# A two-helix minibinder against a Dysgonomonas ASCH domain-containing protein

The starting design was a 65-residue minibinder that lay against an ASCH domain-containing protein from Dysgonomonas, mainly along the binder's second helix. All structures and outcomes here were predicted by computer, and none was tested experimentally.

Target sequence: MKIIYNELLRPANDLLSSNIIRWFDWDKGQLKKKDDTGRYMIAEPCLLVRISLKTKENITTTVQDCEAIITMTLAFDPLSMGRTAANAPEEVRAQGLEPYDVISEVYKSYQGFTGNHFDPLTRISAGELTHPDLFVYEIKFKTEFEDSTADT

Starting binder sequence: SNIDERLYSLSQLEVIYVQEFLASAARAIKMMETETAESREKLKKLIVRKAPRLKARIAYARRHA

Backbone model:
Amino acid sequence: MKIIYNELLRPANDLLSSNIIRWFDWDKGQLKKKDDTGRYMIAEPCLLVRISLKTKENITTTVQDCEAIITMTLAFDPLSMGRTAANAPEEVRAQGLEPYDVISEVYKSYQGFTGNHFDPLTRISAGELTHPDLFVYEIKFKTEFEDSTADT
Amino acid sequence: SNIDERLYSLSQLEVIYVQEFLASAARAIKMMETETAESREKLKKLIVRKAPRLKARIAYARRHA
């Protein structure tokens, strides 16, 4: 798992350096609970990653073929989205769609992304999630990889 | 020029990816020497899967260069 996360840092660092996102981290439940000051412990736009694993078969007694679902959660300040009404001025509508531009850049950065030990990521679902304070968008990718952690 | 620097950096990255591929394939081949017939067959499938990964890594790097 840590090896896959470290590889995911490479496209994430490009997204950070180009100012598309301000924060990249493991999903530790940062969107579920405010701190003592009433703030979520993130910098928006943020990209949070959760990896879930399903074993498919043993290749050897200590090497397994696995499927990973990589859940990428984007969170935005809704005040930065502006107005999206069709009758709003073009400049206002473009401002209100900026989160979807970020979503598109994240998708482009990870679709087909491949490491030495895992297959190209392929998106299997995407959609908005209901959140009381933030605009939250989830993208799920699937990959397959070999886990040889027990072969040490 | 910036283009020349990007092409050089991409070339170095592709060399690293090829080296990682070769090292990974070599480890799998060595495991086949000491494994059961069933495990060897699965290791062959793993090795076959590594080449498309290398190709995809290079294609991704070129798209995002």

At one end of the interface, binder Met31, Glu35, Ser39, Lys42 and Leu43 met the target strands spanning Glu57 to Val63. In the middle, binder Arg49 and Arg53 formed salt bridges with an acidic patch made of target Asp65, Asp119, Glu144 and Glu146. Farther along, binder Ala56, Arg57 and Tyr60 covered the target stretch from Ser109 to Asn116. Helix 1 also reached target Asn116, through a hydrogen bond from the backbone of binder Glu20.

## The Asn116 loop and its surroundings

The first variant combined p.Glu20Asp and p.Ala25Lys, and predicted binding was much weaker than for the starting design. Binder Glu20 had bonded to target Asn116, whereas Ala25 had no consistent partner. The variant could not be placed reliably on the target, so its contacts could not show which substitution did the harm.

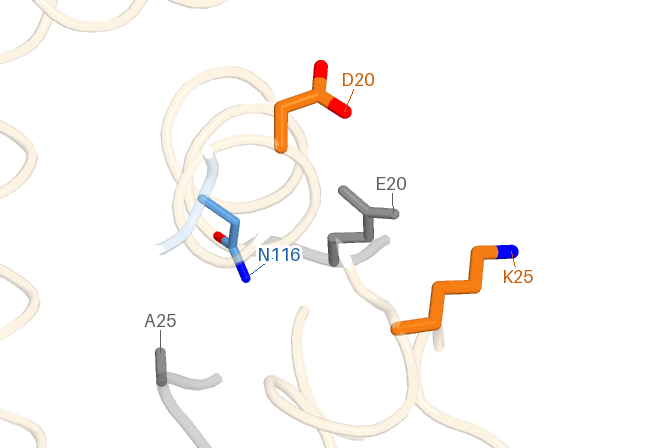
The substitutions p.Glu20Asp and p.Ala25Lys near target Asn116, overlaid on the earlier pose, with old side chains gray, new ones orange and target residues blue. Throughout, dashed lines are the polar contacts of just the one model drawn; the description keeps to bonds found in a majority of the models.

Pairing p.Lys42Arg with p.Arg57Met also made predicted binding much weaker. Binder Lys42 had formed a salt bridge with target Glu57, while binder Arg57 had rested on target Thr114, Gly115 and Asn116, near the like charge of target Arg10. No dependable binding position emerged, and the two effects could not be separated.

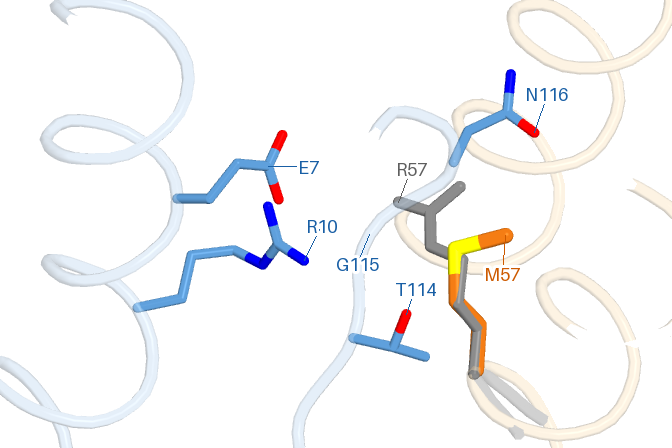
The substitution p.Arg57Met with target Glu7, Arg10, Thr114, Gly115 and Asn116.

On its own, p.Glu20Asp weakened predicted binding. The binder's placement was again uncertain. Although the original bond to target Asn116 used the binder's backbone, aspartate favors helices less than glutamate and may have unsettled that backbone. The milder loss suggested that p.Ala25Lys had added to the damage in the first variant.

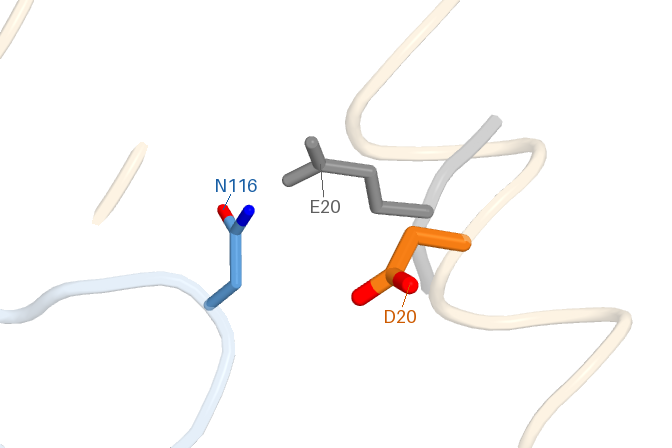
The substitution p.Glu20Asp beside target Asn116.

## Helix 1 and the edges of the interface

With p.Ser11Pro, predicted binding became stronger, and the variant became the running best. Neither residue made lasting contact with the target, but binder Arg53 gained a hydrogen bond to the backbone of target Asn116. Proline restricts the main chain and may have altered how the helices sat.

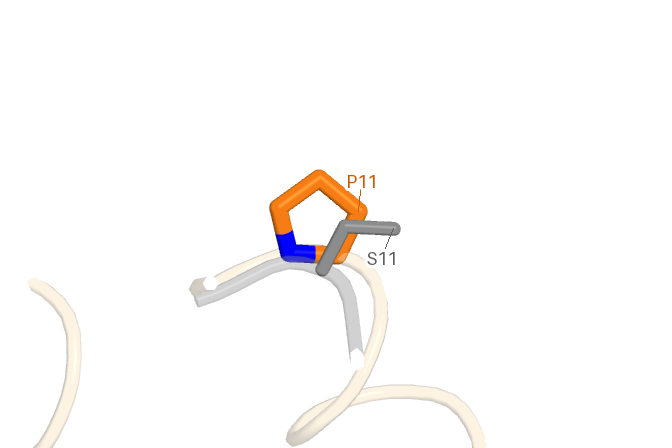
The substitution p.Ser11Pro, with no target residue near enough to draw.

Adding p.Gln12Glu and p.Ala28Leu strengthened predicted binding again, and both were carried forward. Neither position engaged the target steadily before or after. Elsewhere, binder Ser24 and Lys50 gained hydrogen bonds to target Asn116, and binder Arg53 switched its bond from the backbone of target Asn116 to that of Glu144. The benefit appeared indirect and could not be assigned to either substitution.

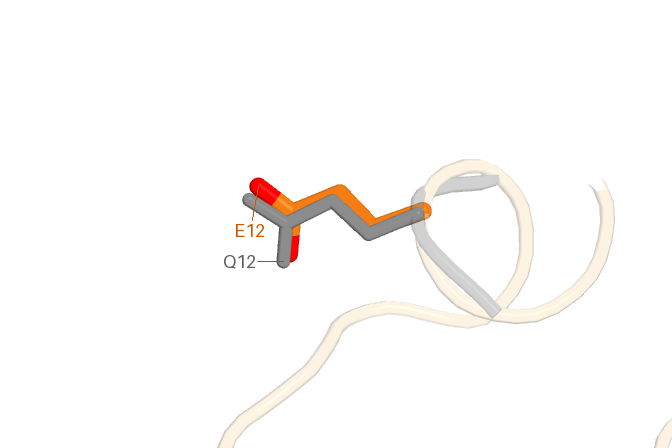
The substitution p.Gln12Glu, with no target residue within drawing range.

Predicted binding was much weaker after p.Tyr60Glu. Binder Tyr60 had lain against target Ser109 and Phe113 and hydrogen-bonded to the Ser109 backbone, whereas the variant had no reliable placement. A shorter, charged side chain probably could replace neither the ring's surface nor its reach.

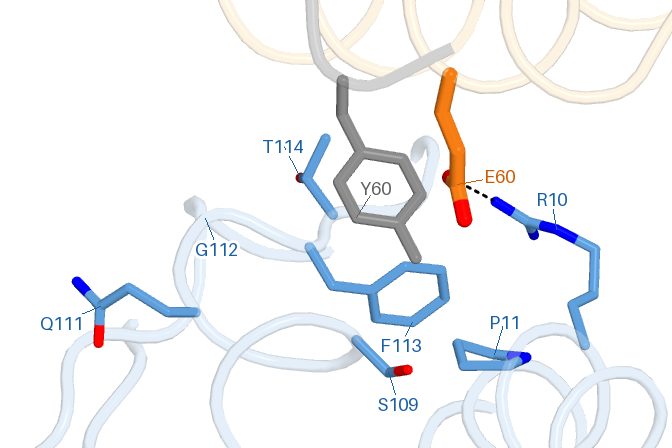
The substitution p.Tyr60Glu among target residues including Ser109, Gly112 and Phe113.

The variant carrying p.Glu20Arg had much weaker predicted binding. Binder Arg20 still touched target Asn116, but the backbone hydrogen bond disappeared, as did the bond from binder Ser24. With aspartate also unfavorable, this position seemed to depend on glutamate's combination of length and charge.

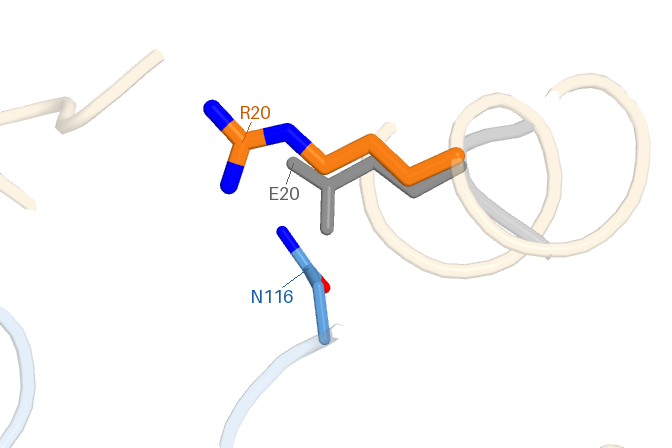
The substitution p.Glu20Arg next to target Asn116.

Next, p.Pro52Lys gave stronger predicted binding and joined the running best. Position 52 had no consistent target partner in either form. Neighboring binder Arg53 moved its hydrogen bond from the backbone of target Glu144 back to that of Asn116, and binder Arg49 lost its salt bridge to target Glu146. Removing a mid-helix proline plausibly steadied the segment carrying both arginines.

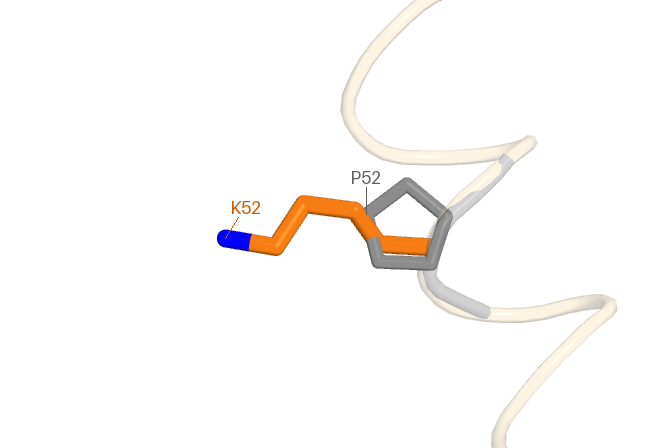
The substitution p.Pro52Lys, with no target residue close enough to show.

The substitution p.Lys45Ala left predicted binding about the same and was not kept. Neither lysine nor alanine held a contact with the target, which suggested that positive charge on helix 2 mattered little where it had no partner.

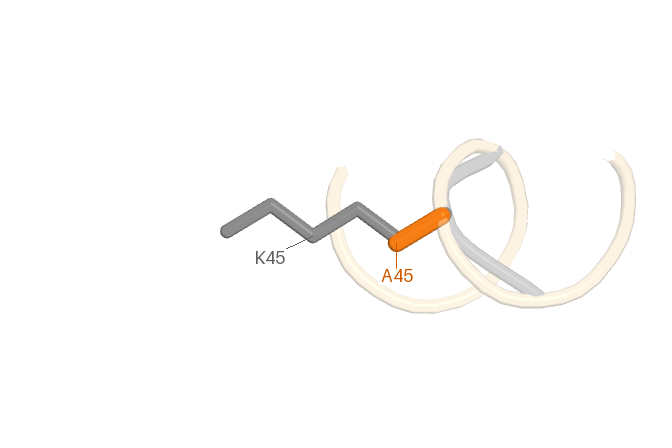
The substitution p.Lys45Ala, with no target residue near enough to appear.

Introducing p.Phe21Thr made predicted binding much weaker. Binder Phe21 had only grazed target Asn116, and threonine made no regular contact. Yet binder Glu20, Ser24 and Lys50 all lost their hydrogen bonds to that target residue, so the ring may have supported the arrangement of the residues around it.

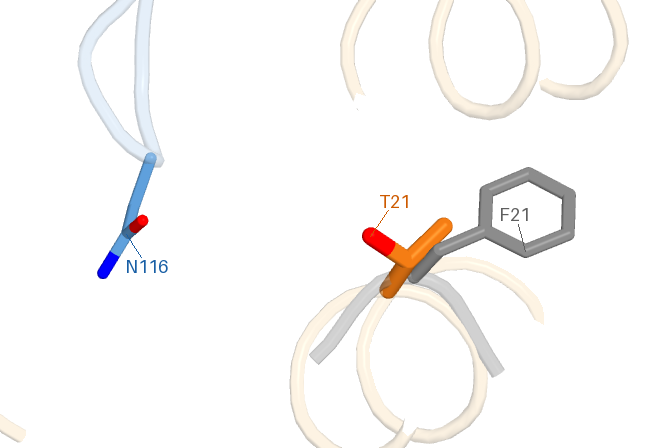
The substitution p.Phe21Thr near target Asn116.

## Helix 2 along the strands and acidic patch

Predicted binding was essentially unchanged by p.Ala56Leu, and the running best retained alanine. Leucine preserved the contact with target Thr114 and also reached target Pro120. There was evidently room for a larger side chain, but the extra contact brought no clear benefit.

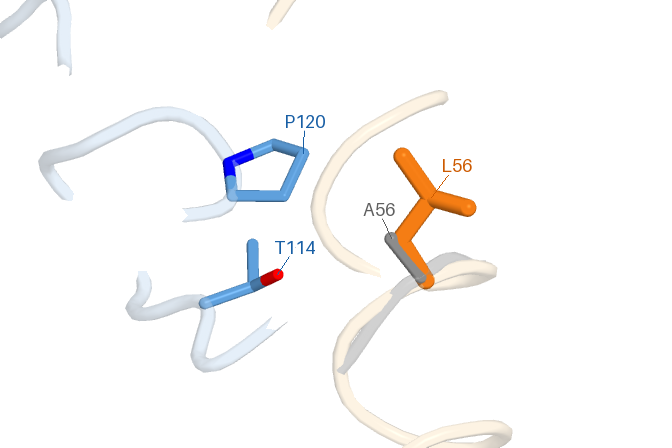
The substitution p.Ala56Leu with target Thr114 and Pro120.

With p.Lys42Tyr, predicted binding turned much weaker. Tyrosine stayed against target Ile59 but lacked lysine's salt bridge to target Glu57 and hydrogen bond to the backbone of target Asn58. Binder Met31 also left target Val63, and binder Glu20 and Ser24 lost their bonds to target Asn116. The lysine's charged tip likely helped position the whole binder.

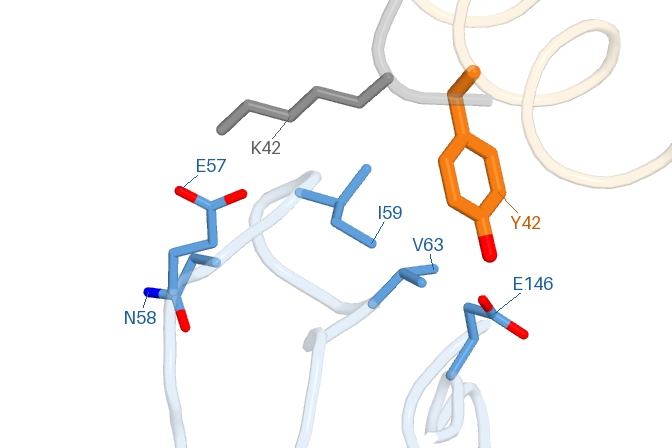
The substitution p.Lys42Tyr with target Glu57, Asn58, Ile59, Val63 and Glu146.

Together, p.Arg49Asn and p.Ala56Lys produced much weaker predicted binding. In the running best, binder Arg49 bridged target Asp65, Asp119 and Glu144, and binder Ala56 touched target Thr114. The variant's position on the target was uncertain. Short, neutral asparagine could not supply those salt bridges, although the new lysine may also have contributed.

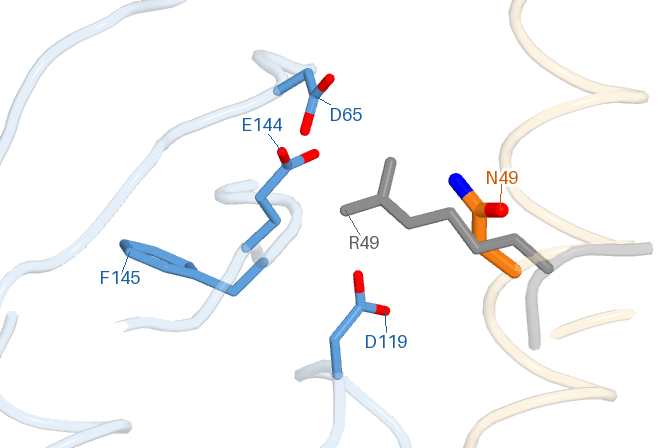
The substitution p.Arg49Asn, overlaid on the earlier pose, with target Asp65, Asp119, Glu144 and Phe145.

A variant with p.Glu5Arg and p.Lys42Gln showed weaker predicted binding. Binder Glu5 had by then formed a salt bridge with target Arg10, whereas arginine merely brushed target Asp14. Binder Gln42 retained the contact with target Ile59 but lost those with target Glu57 and Asn58. Each substitution removed a charge pair, so either could have been responsible.

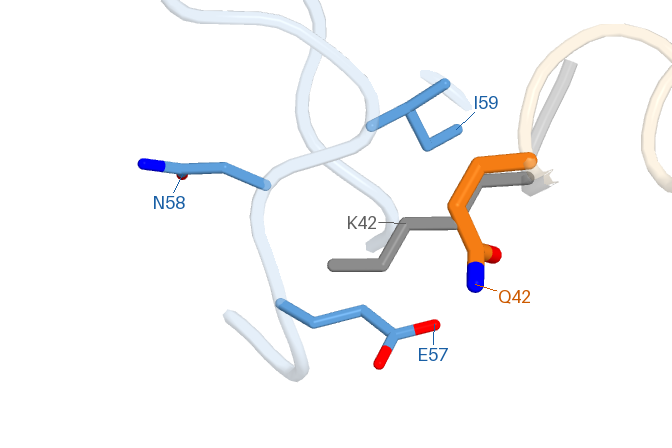
The substitution p.Lys42Gln beside target Glu57, Asn58 and Ile59.

## Where the Asn116 loop meets the acidic patch

Predicted binding weakened with p.Lys50Leu. Binder Lys50 had linked two parts of the target, hydrogen-bonding to the Asn116 backbone and pairing with Glu146. Nonpolar leucine could do neither and only skimmed both residues, which probably explained the loss. Binder Arg53 also lost its bond to the backbone of target His117.

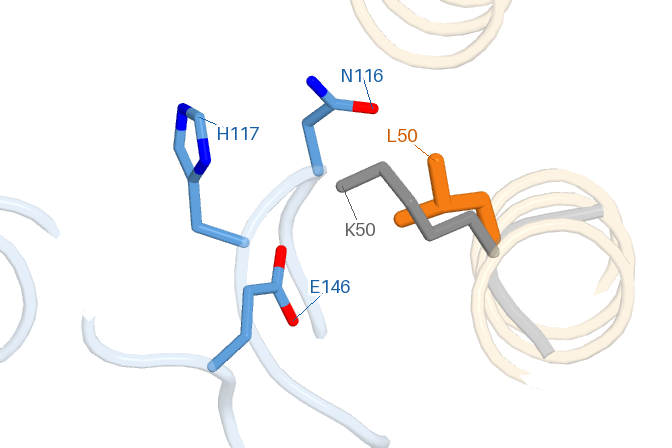
The substitution p.Lys50Leu with target Asn116, His117 and Glu146.

The substitution p.Phe21Met led to weaker predicted binding. Methionine kept the faint contact with target Asn116, but binder Glu20 and Ser24 no longer bonded to that residue, and binder Arg49 lost its salt bridge to target Glu144. A flexible hydrophobic chain seemed to replace the ring only in part.

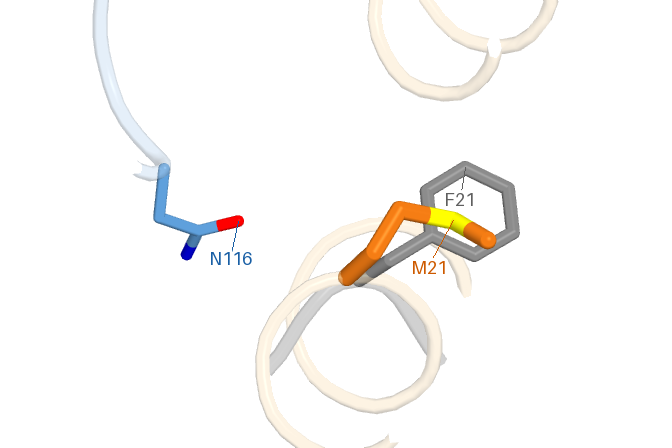
The substitution p.Phe21Met near target Asn116.

At the same position, p.Phe21Gln made predicted binding much weaker. Glutamine formed a new hydrogen bond to the backbone of target Asn116, yet the bonds from binder Glu20 and Ser24 vanished. Both polar replacements had fared worse than methionine, suggesting that hydrophobic bulk mattered more here than a direct bond.

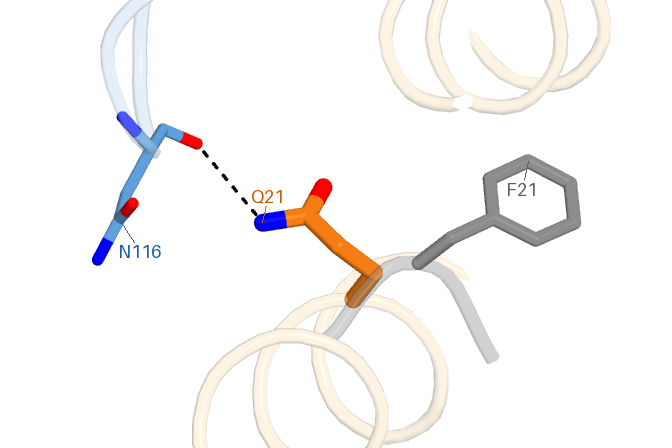
The substitution p.Phe21Gln beside target Asn116.

The charge reversal p.Arg49Glu weakened predicted binding. The salt bridges to target Asp65, Asp119 and Glu144 gave way to a carboxylate close to the negative charge of Asp119. Lost attraction and added repulsion were the likely causes.

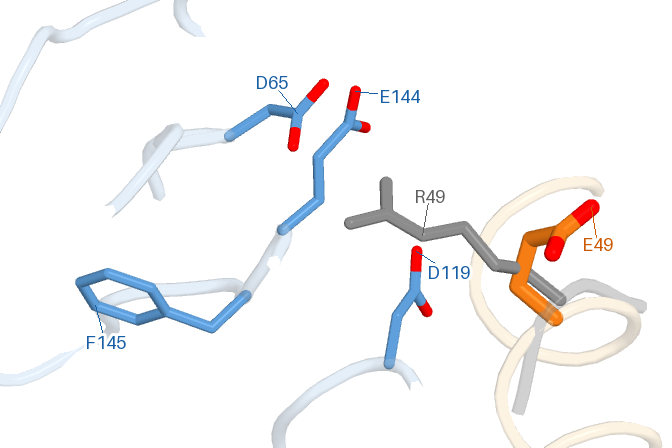
The substitution p.Arg49Glu with target Asp65, Asp119, Glu144 and Phe145.

## The whole interface

The best design overall carried p.Ser11Pro, p.Gln12Glu, p.Ala28Leu and p.Pro52Lys. Its predicted binding was much stronger than that of the starting design, and its interface was modelled with confidence.

Final binder sequence: SNIDERLYSLPELEVIYVQEFLASAARLIKMMETETAESREKLKKLIVRKAKRLKARIAYARRHA

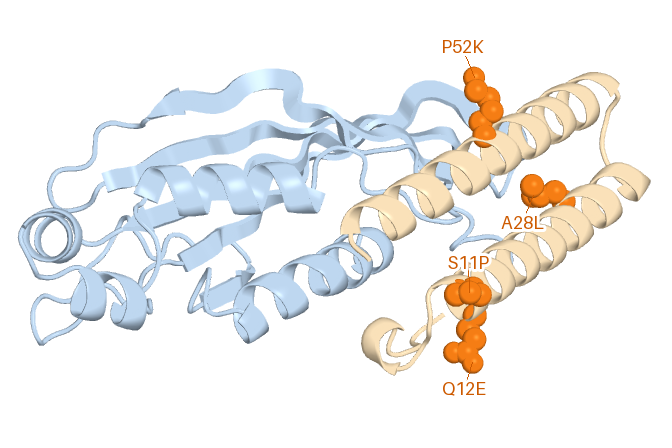
The final complex, with the target pale blue, the binder pale orange and side chains that differ from the start as orange spheres.

The predictions favored a binder with long, positive side chains facing the target's acidic residues: binder Lys42 at target Glu57, and binder Arg49, Lys50 and Arg53 across target Asp65, Asp119, Glu144 and Glu146. They also favored aromatic binder Tyr60 against target Ser109 and Phe113, and hydrogen bonds to target Asn116 from binder Glu20, Ser24, Lys50 and Arg53, apparently supported by the bulky, hydrophobic Phe21.

Changes to avoid included removing or reversing the paired charges, replacing the rings at binder positions 21 and 60, and putting aspartate or arginine at position 20. An added contact did not by itself strengthen predicted binding. Every gain came from positions without steady target contact, so the predictions favored keeping the contacting side chains while adjusting the helices that carried them.